User: The target is a DUF3846 domain-containing protein: MATLIKTDGSKLEIQPQNGLDFQLDELQKFVDGYIDIINLHNGDILVINDNGKDFYPVNHRATEIAHTNNAIFLFDYIAGDVVLCEDKEVQ

The starting antibody Fv, numbered sequentially along each chain, is: VH: EVQLVESGAEVKKPGSSVKVSCKASGYTFNKYNMHWVRQAPGQGLEWMGGILPIYDGTYYAQKFQGRVTITADESTSTAYMELSSLRSEDTAVYYCARRDSGDYHGMDVWGQGTTVTVSS VL: QSALTQPASVSGSLGQSVTISCTGTSSDVGYKNYFSWYQQHPGKAPNLMIYETTRASGVSNRFSGSKSGNTASLTISGLQAEDEADYYCSSLNGKDPPVFGGGTKLTVL

The predicted pose of the binder on its target:
């Protein structure tokens, strides 16, 4: 359903506590900070830490997903743990 | 102080290769892009390619694909651009330029430029 | 890859304002174009002046940038002799690599 992609490359299946969509405080806990959203242009999004580059190592899997979908700059990267989910699962 | 210092001028023969270095100081080298931009005499700026060292990502302009190799050495904070099969139209000033990877800033620090002259 | 169109030259008198335009092609849905402006004096490396609408560190408030759709504009007010230079816009987005406009020579009369 949704996936927590950690900086070490491991993945964890996760679900919203309410069974429908993730609340802001849930997402902030997963990424350990304030969030930003990257639209993958395929119905999915990446939820990232908006300051992740200052505090966390590169997330190679999330960065590759974003590049493959032309969702971030060729010369940009994502840092910290990331939630991959459908756009409807976030409100 | 953030600085980019490039290697010295080169005079090359057609068909040879040139490798220009760009030594960075004053910042966290692997978290910034390093781009290579050239300028032929009397002409505009032309993007050649770049590298994001922390991701080990390298990208090239289509025009230069197959002739250009961009690398970085994090231990010395130095980026390199090698252009092979040189022709007279490759005569230009070659700049390295830093760009912040974390937002869509411009190229905020430039090297002084390396003049490469290709003549027989 | 987006092509960028700039006027080849613009001119203005000391104390006047000038605006240099930079027009790209429309981007695909979801791919926003980001613009930046560089000043280059003869024999010198380019110097970042504006990214989007933000002045780069140390750049005089006489320089301002604006953007409407796929057109970016650099406005220089209170023209001074040292503003005489070549000006380049650049754009990029999540789909296309960086590209530079052809450059605009500013002459201060």
């Amino acid at each position: 359903m949704a996936t927590l992609i950690k900086t070490d490359g491991s993945k964890l299946e996760i679900q919203p506590q309410n069974g429908l969509d993730f609340q802001l405080d849930e997402l902030q806990k997963f990424v350990d900070g304030y969030i930003d959203i990257i639209n993958l242009h395929n119905g999915d999004i990446l939820v990232i830490n908006d300051n992740g580059k200052d505090f966390y190592p590169v997330n190679h899997r999330a960065t590759e997903i974003a590049h493959t979908n032309n969702a971030i700059f060729l010369f940009d990267y994502i840092a910290g743990d990331v939630v991959l989910c459908e756009d409807k699962e976030v409100q | 102080e953030v600085q980019l210092v490039e290697s010295g001028a080169e005079v090359k023969k057609p068909g040879s290769s040139v490798k220009v270095s760009c030594k960075a100081s004053g910042y966290t080298f692997n978290k910034y892009n390093m781009h290579w931009v050239r300028q032929a005499p009397g002409q505009g700026l032309e993007w050649m390619g770049g590298i994001l060292p922390i991701y080990d990502g390298t990208y090239y302009a289509q025009k230069f694909q197959g002739r250009v190799t961009i690398t970085a050495d994090e231990s010395t904070s130095t980026a390199y651009m090698e252009l092979s099969s040189l022709r007279s139209e490759d005569t230009a000033v070659y700049y390295c330029a830093r760009r912040d990877s974390g937002d869509y800033h411009g190229m905020d620090v430039w090297g002084q430029g390396t003049t490469v002259t290709v003549s027989s | 890859q987006s092509a960028l169109t700039q006027p080849a030259s613009v001119s203005g008198s000391l104390g006047q304002s000038v605006t240099i335009s930079c027009t790209g092609t429309s981007s695909d849905v979801g791919y926003k174009n980001y613009f930046s402006w560089y000043q280059q004096h003869p024999g010198k490396a380019p110097n970042l002046m504006i990214y989007e609408t933000t002045r780069a560190s140390g750049v005089s408030n006489r320089f301002s940038g604006s953007k409407s759709g796929n057109t970016a504009s650099l406005t220089i007010s209170g023209l001074q002799a040292e503003d005489e230079a070549d000006y380049y816009c650049s754009s990029l987005n999540g789909k296309d690599p960086p590209v530079f406009g052809g450059g605009t020579k500013l002459t201060v009369l």

Advisor: All structures and effects on binding here are computed predictions, presumably reasonable but not measured.

User: What does heavy L52S + heavy S101P do?

Advisor: Heavy L52 rests against target F75, D76 and Y77, while heavy S101 touches Y77 and makes a backbone hydrogen bond to target K53. The mutant is predicted to be severely damaging, with no reliable binding pose. Lost hydrophobic packing or proline's rigidity could be responsible.

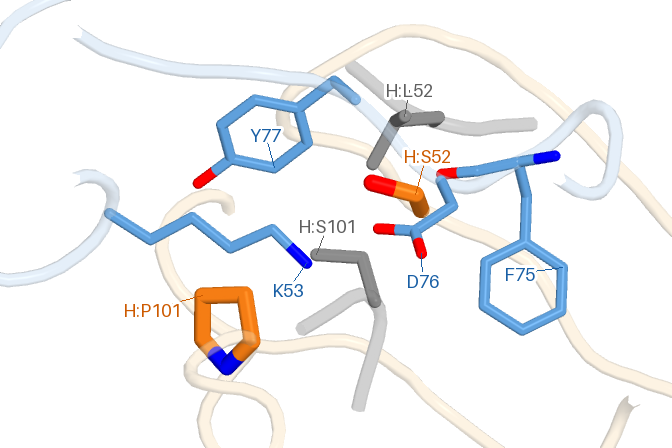
Heavy L52S + heavy S101P, with old side chains gray, new ones orange, and target K53, F75, D76 and Y77 blue. Only one of the repeated predictions is pictured each time, with dashes for its possible hydrogen bonds; the description keeps to bonds found in a majority of the models.

User: And heavy S101P + light Y31R?

Advisor: Heavy S101 contacts target K53 and Y77, and light Y31 touches target N70. This pair is predicted to be tolerated, without gain, so the parent stays. Proline lies against target D76 and Y77, and arginine hydrogen-bonds to N70's backbone. That points to heavy L52S as the earlier problem.

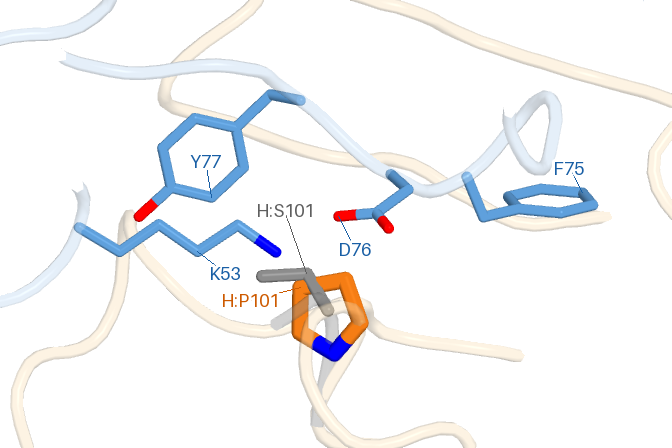
Heavy S101P beside target K53, F75, D76 and Y77.

User: What about heavy Y55K + light G30D?

Advisor: Heavy Y55 leans on target H60, T63 and H67 in a helix; light G30 has no stable contact. Severe damage is predicted, and no dependable pose emerges. Lysine may replace the ring's packing poorly, though the aspartate could also contribute.

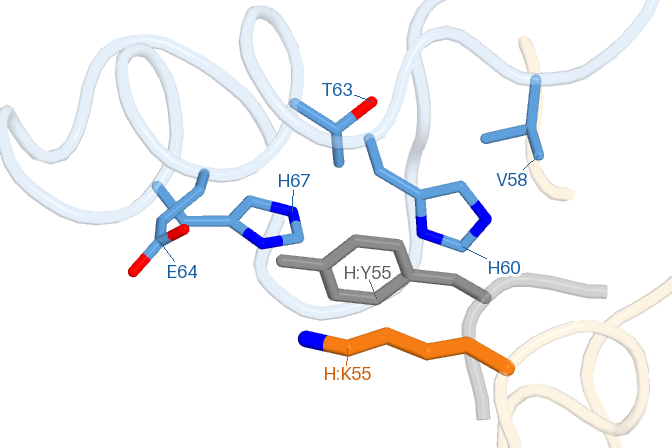
Heavy Y55K overlaid on the parent's pose, near target H60, T63 and H67.

User: Heavy G102Y + light L92K?

Advisor: Heavy G102 grazes target K53 and D76, and light L92 meets target F73. The pair is predicted to be highly damaging, leaving the pose uncertain. Tyrosine may crowd the loop, or lysine's charge may sit badly beside a nonpolar ring.

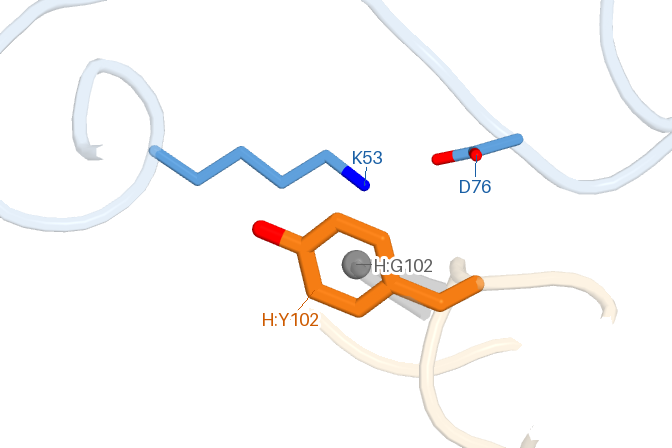
Heavy G102Y overlaid on the parent's pose, near target K53 and D76.

User: How does heavy D100S + light K32E fare?

Advisor: Neither original residue consistently touches the target. The mutations are predicted to be neutral and are not kept. Light K95 now reaches target N70, but both replacements remain out of steady contact, probably explaining why their charge changes matter little.

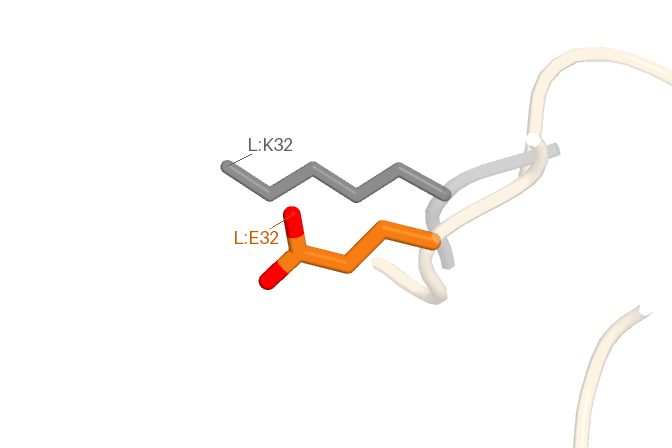
Light K32E, with no target residue close enough to draw.

User: And heavy S101T + heavy G102D?

Advisor: The serine contacts target K53 and Y77, while the glycine brushes K53 and D76. Predictions make this a tolerated change, leaving the parent in place. Threonine hydrogen-bonds to K53 and touches D76 and Y77, apparently preserving serine's role. Aspartate only skims target F73.

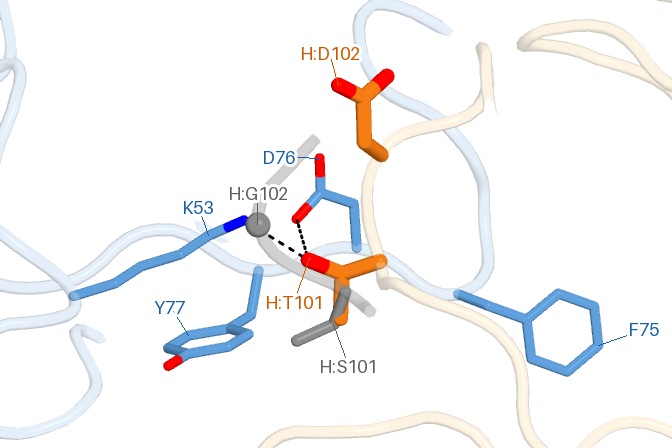
Heavy S101T + heavy G102D with target K53, F75, D76 and Y77.

User: What about heavy Y104F + light L92G?

Advisor: Both original residues touch target F73, and the tyrosine also hydrogen-bonds to its backbone. The mutant is predicted to be tolerated, with no advantage to carry forward. Those contacts largely vanish, but light K95, P97 and P98 pick up target N70, L74 and F75 respectively, perhaps compensating.

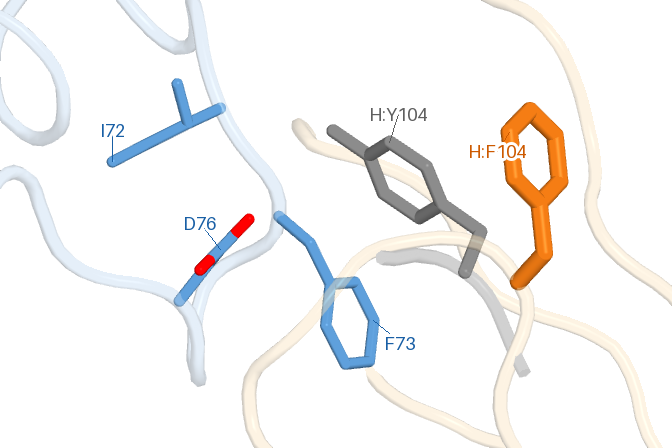
Heavy Y104F near target I72, F73 and D76.

User: Heavy L52S + light Y31S?

Advisor: Heavy L52 covers target F75, D76 and Y77; light Y31 meets target N70. The predicted effect is very damaging, with no trustworthy pose. Both mutants containing heavy L52S suffer, suggesting that a small polar residue cannot replace this leucine, although the mutation never appears alone.

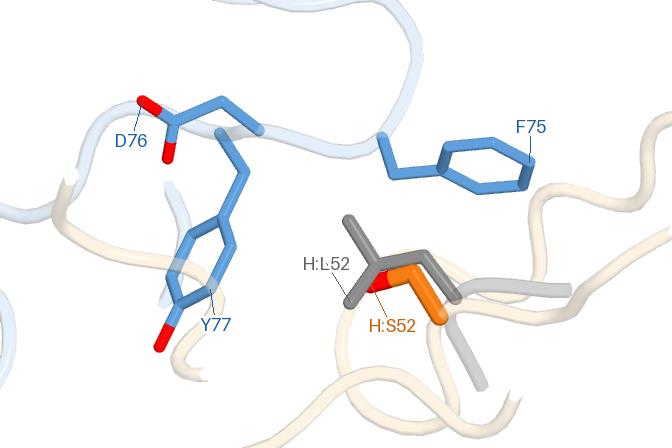
Heavy L52S beside target F75, D76 and Y77.

User: What does light N93G + light G94V do?

Advisor: Light N93 only brushes target F73, and light G94 skims target N70, I72 and F73. This mutant is predicted to be advantageous and becomes the parent. Valine packs against those three residues, while light G93 forms a backbone-to-backbone hydrogen bond with target L74. Glycine's flexibility may let the loop settle as valine adds nonpolar surface, outweighing the lost contacts of heavy S101 with target K53 and light L92 with target F73.

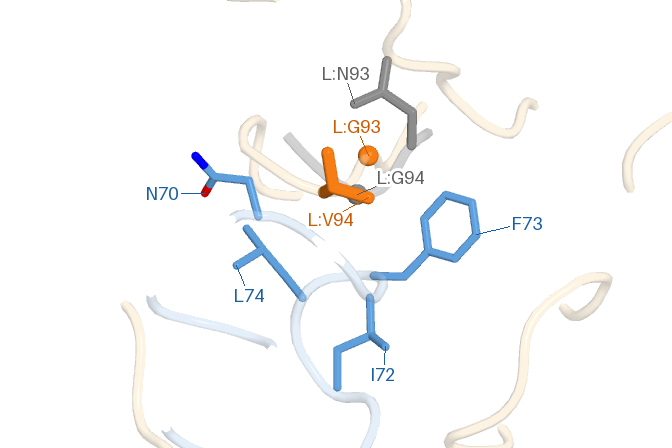
Light N93G + light G94V with target N70, I72, F73 and L74.

User: And heavy N33S + light Y31F?

Advisor: Heavy N33 touches target F75 and hydrogen-bonds to its backbone; light Y31 rests on target N70. An advantage is predicted, making this the new parent. Serine keeps the F75 packing without the bond, phenylalanine has no stable contact, and heavy S101 regains its bond to target K53. These contacts do not clearly explain the gain.

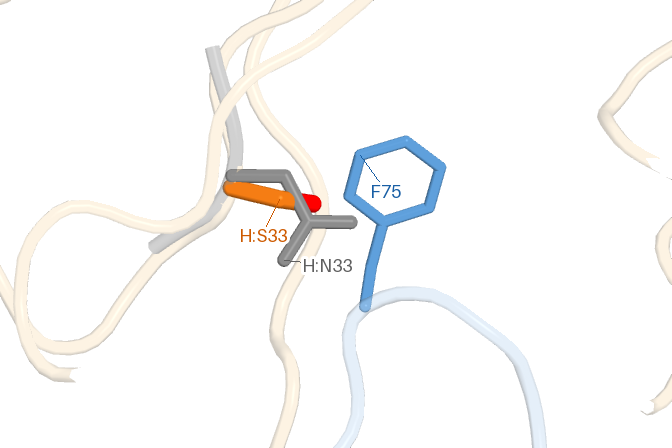
Heavy N33S beside target F75.

User: How about heavy I54L + light L92W?

Advisor: In this parent, heavy I54 touches target V58 and Y77, and light L92 touches target L74. The combination is predicted to be strongly damaging. The new leucine keeps isoleucine's partners and tryptophan meets target F73, but heavy K31 and S101 lose their hydrogen bonds to target K53. The bulky ring may shift the interface, though either mutation could be responsible.

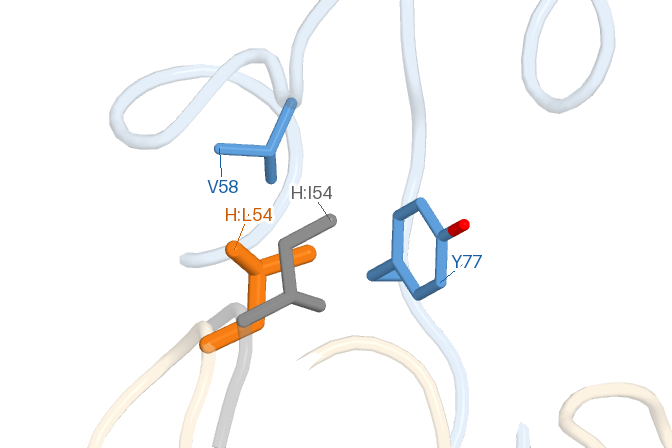
Heavy I54L with target V58 and Y77.

User: Heavy Y55L + light P98Y?

Advisor: Heavy Y55 lies against target T63 and H67, and light P98 against target F75. Predicted to be advantageous, both mutations join the parent. Leucine contacts target T63 and Y77, while the new tyrosine, heavy R99 and light L92 gather around target F73. Enclosing that ring may outweigh losing light G93's backbone bond. Heavy position 55 apparently accepts a nonaromatic, hydrophobic side chain.

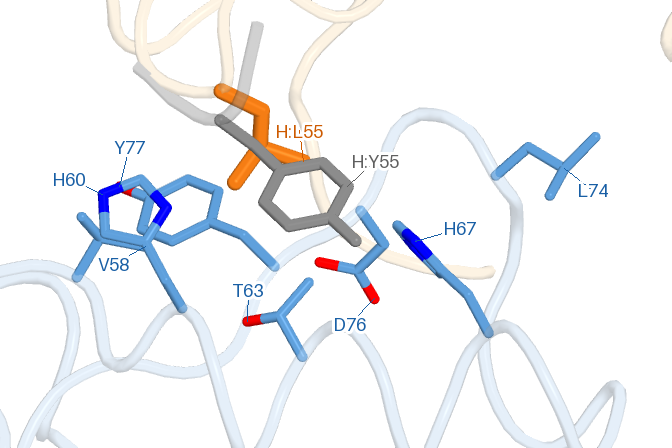
Heavy Y55L near target H60, T63, H67 and Y77.

User: What about heavy G102S + light K95F?

Advisor: Heavy G102 grazes target K53 and D76, and light K95 has no persistent contact in this parent. The prediction is severely damaging, with no reliable pose. The contacts offer no explanation, and the earlier tolerance of aspartate argues against heavy position 102 strictly requiring glycine.

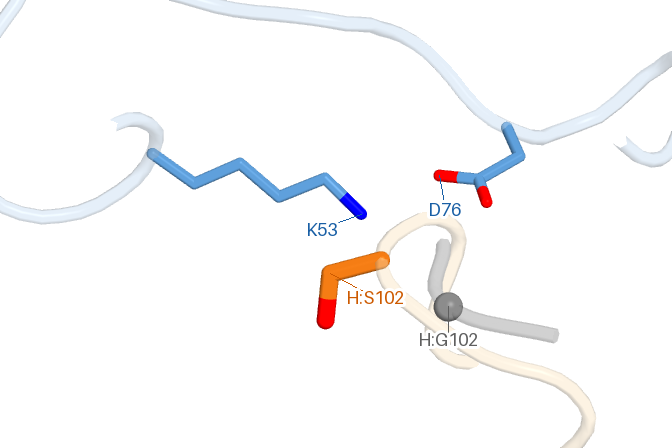
Heavy G102S overlaid on the parent's pose, near target K53 and D76.

User: And heavy Y59R + heavy G102R?

Advisor: Heavy Y59 covers target L74 and F75, while heavy G102 brushes target K53 and D76. This mutant is predicted to be damaging. Heavy R59 retains only F75, and heavy R102 touches K53 and forms a salt bridge with target D54. That bridge may not repay the lost aromatic packing.

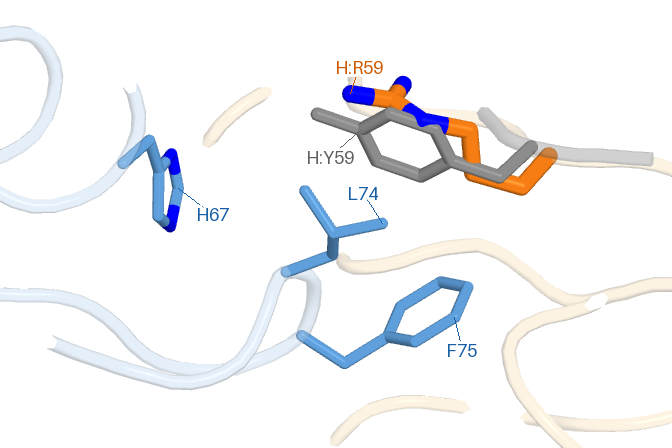
Heavy Y59R with target H67, L74 and F75.

User: How does heavy L52I + light Y98R fare?

Advisor: Heavy L52 contacts target F75 and D76, and light Y98 contacts target F73. A large damaging effect is predicted. Isoleucine touches target F75 and Y77, but the new arginine finds no steady partner, and heavy R99 and light P97 also release F73. Other light residues reach that ring, yet disrupted packing there remains a plausible cause, as does isoleucine's different branching.

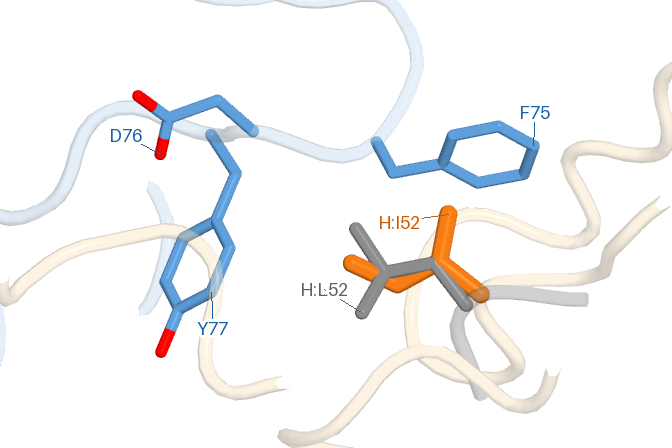
Heavy L52I beside target F75, D76 and Y77.

User: Heavy S101F + light L92I?

Advisor: Heavy S101 hydrogen-bonds to target K53 and touches Y77; light L92 meets target F73. The pair is predicted to be damaging. Isoleucine keeps F73, whereas phenylalanine merely rests against K53. Since proline and threonine are tolerated in an earlier parent, bulk and the lost Y77 contact may matter more than the missing bond.

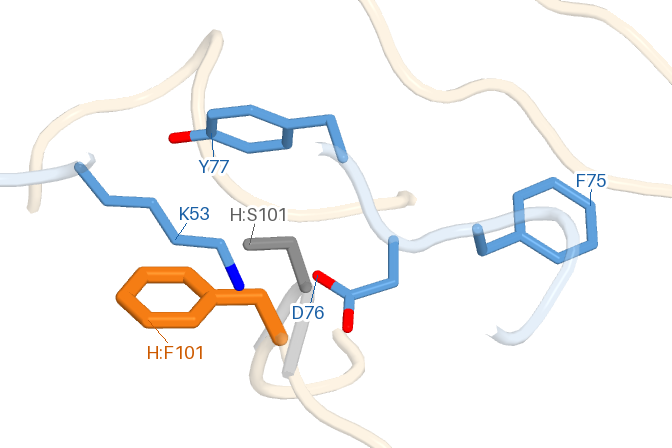
Heavy S101F with target K53, F75, D76 and Y77.

User: Which design is best overall, and what does this target want?

Advisor: The best carries heavy N33S + heavy Y55L + light Y31F + light N93G + light G94V + light P98Y. It is predicted to be far better than the start, with a confidently modelled interface: VH: EVQLVESGAEVKKPGSSVKVSCKASGYTFNKYSMHWVRQAPGQGLEWMGGILPILDGTYYAQKFQGRVTITADESTSTAYMELSSLRSEDTAVYYCARRDSGDYHGMDVWGQGTTVTVSS VL: QSALTQPASVSGSLGQSVTISCTGTSSDVGFKNYFSWYQQHPGKAPNLMIYETTRASGVSNRFSGSKSGNTASLTISGLQAEDEADYYCSSLGVKDPYVFGGGTKLTVL

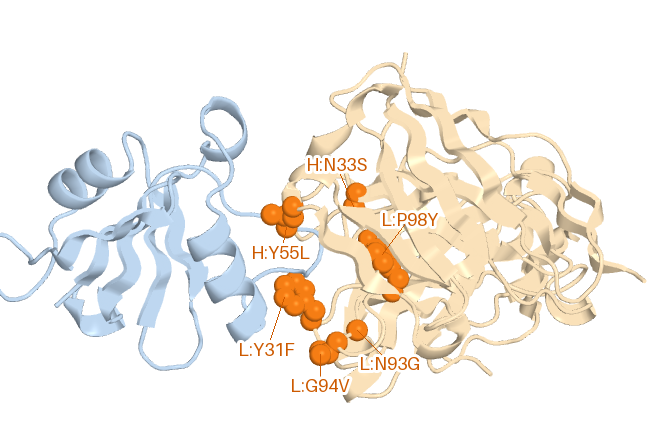
The whole final complex, with the target pale blue, the binder pale orange and side chains that differ from the start as orange spheres.

The predictions favor hydrophobic and aromatic packing around the target loop from F73 to Y77. Heavy S33, H35, W47, L52 and Y59 surround target F75, while light F31, L92, P97 and Y98 join heavy R99 around target F73. Heavy I54 and L55 supply aliphatic contacts to target Y77, and heavy K31 and S101 hydrogen-bond to target K53.

They favor leucine at heavy 52 and 55, tyrosine at heavy 59 and light 98, a compact residue at heavy 101, and glycine followed by valine at light 93 and 94. They disfavor serine at heavy 52, large rings at heavy 101, heavy 102 or light 92, and positive charges replacing the packing residues at heavy 55, heavy 59, light 92 or light 98. Because every mutant pairs two mutations, these single-position preferences remain inferences.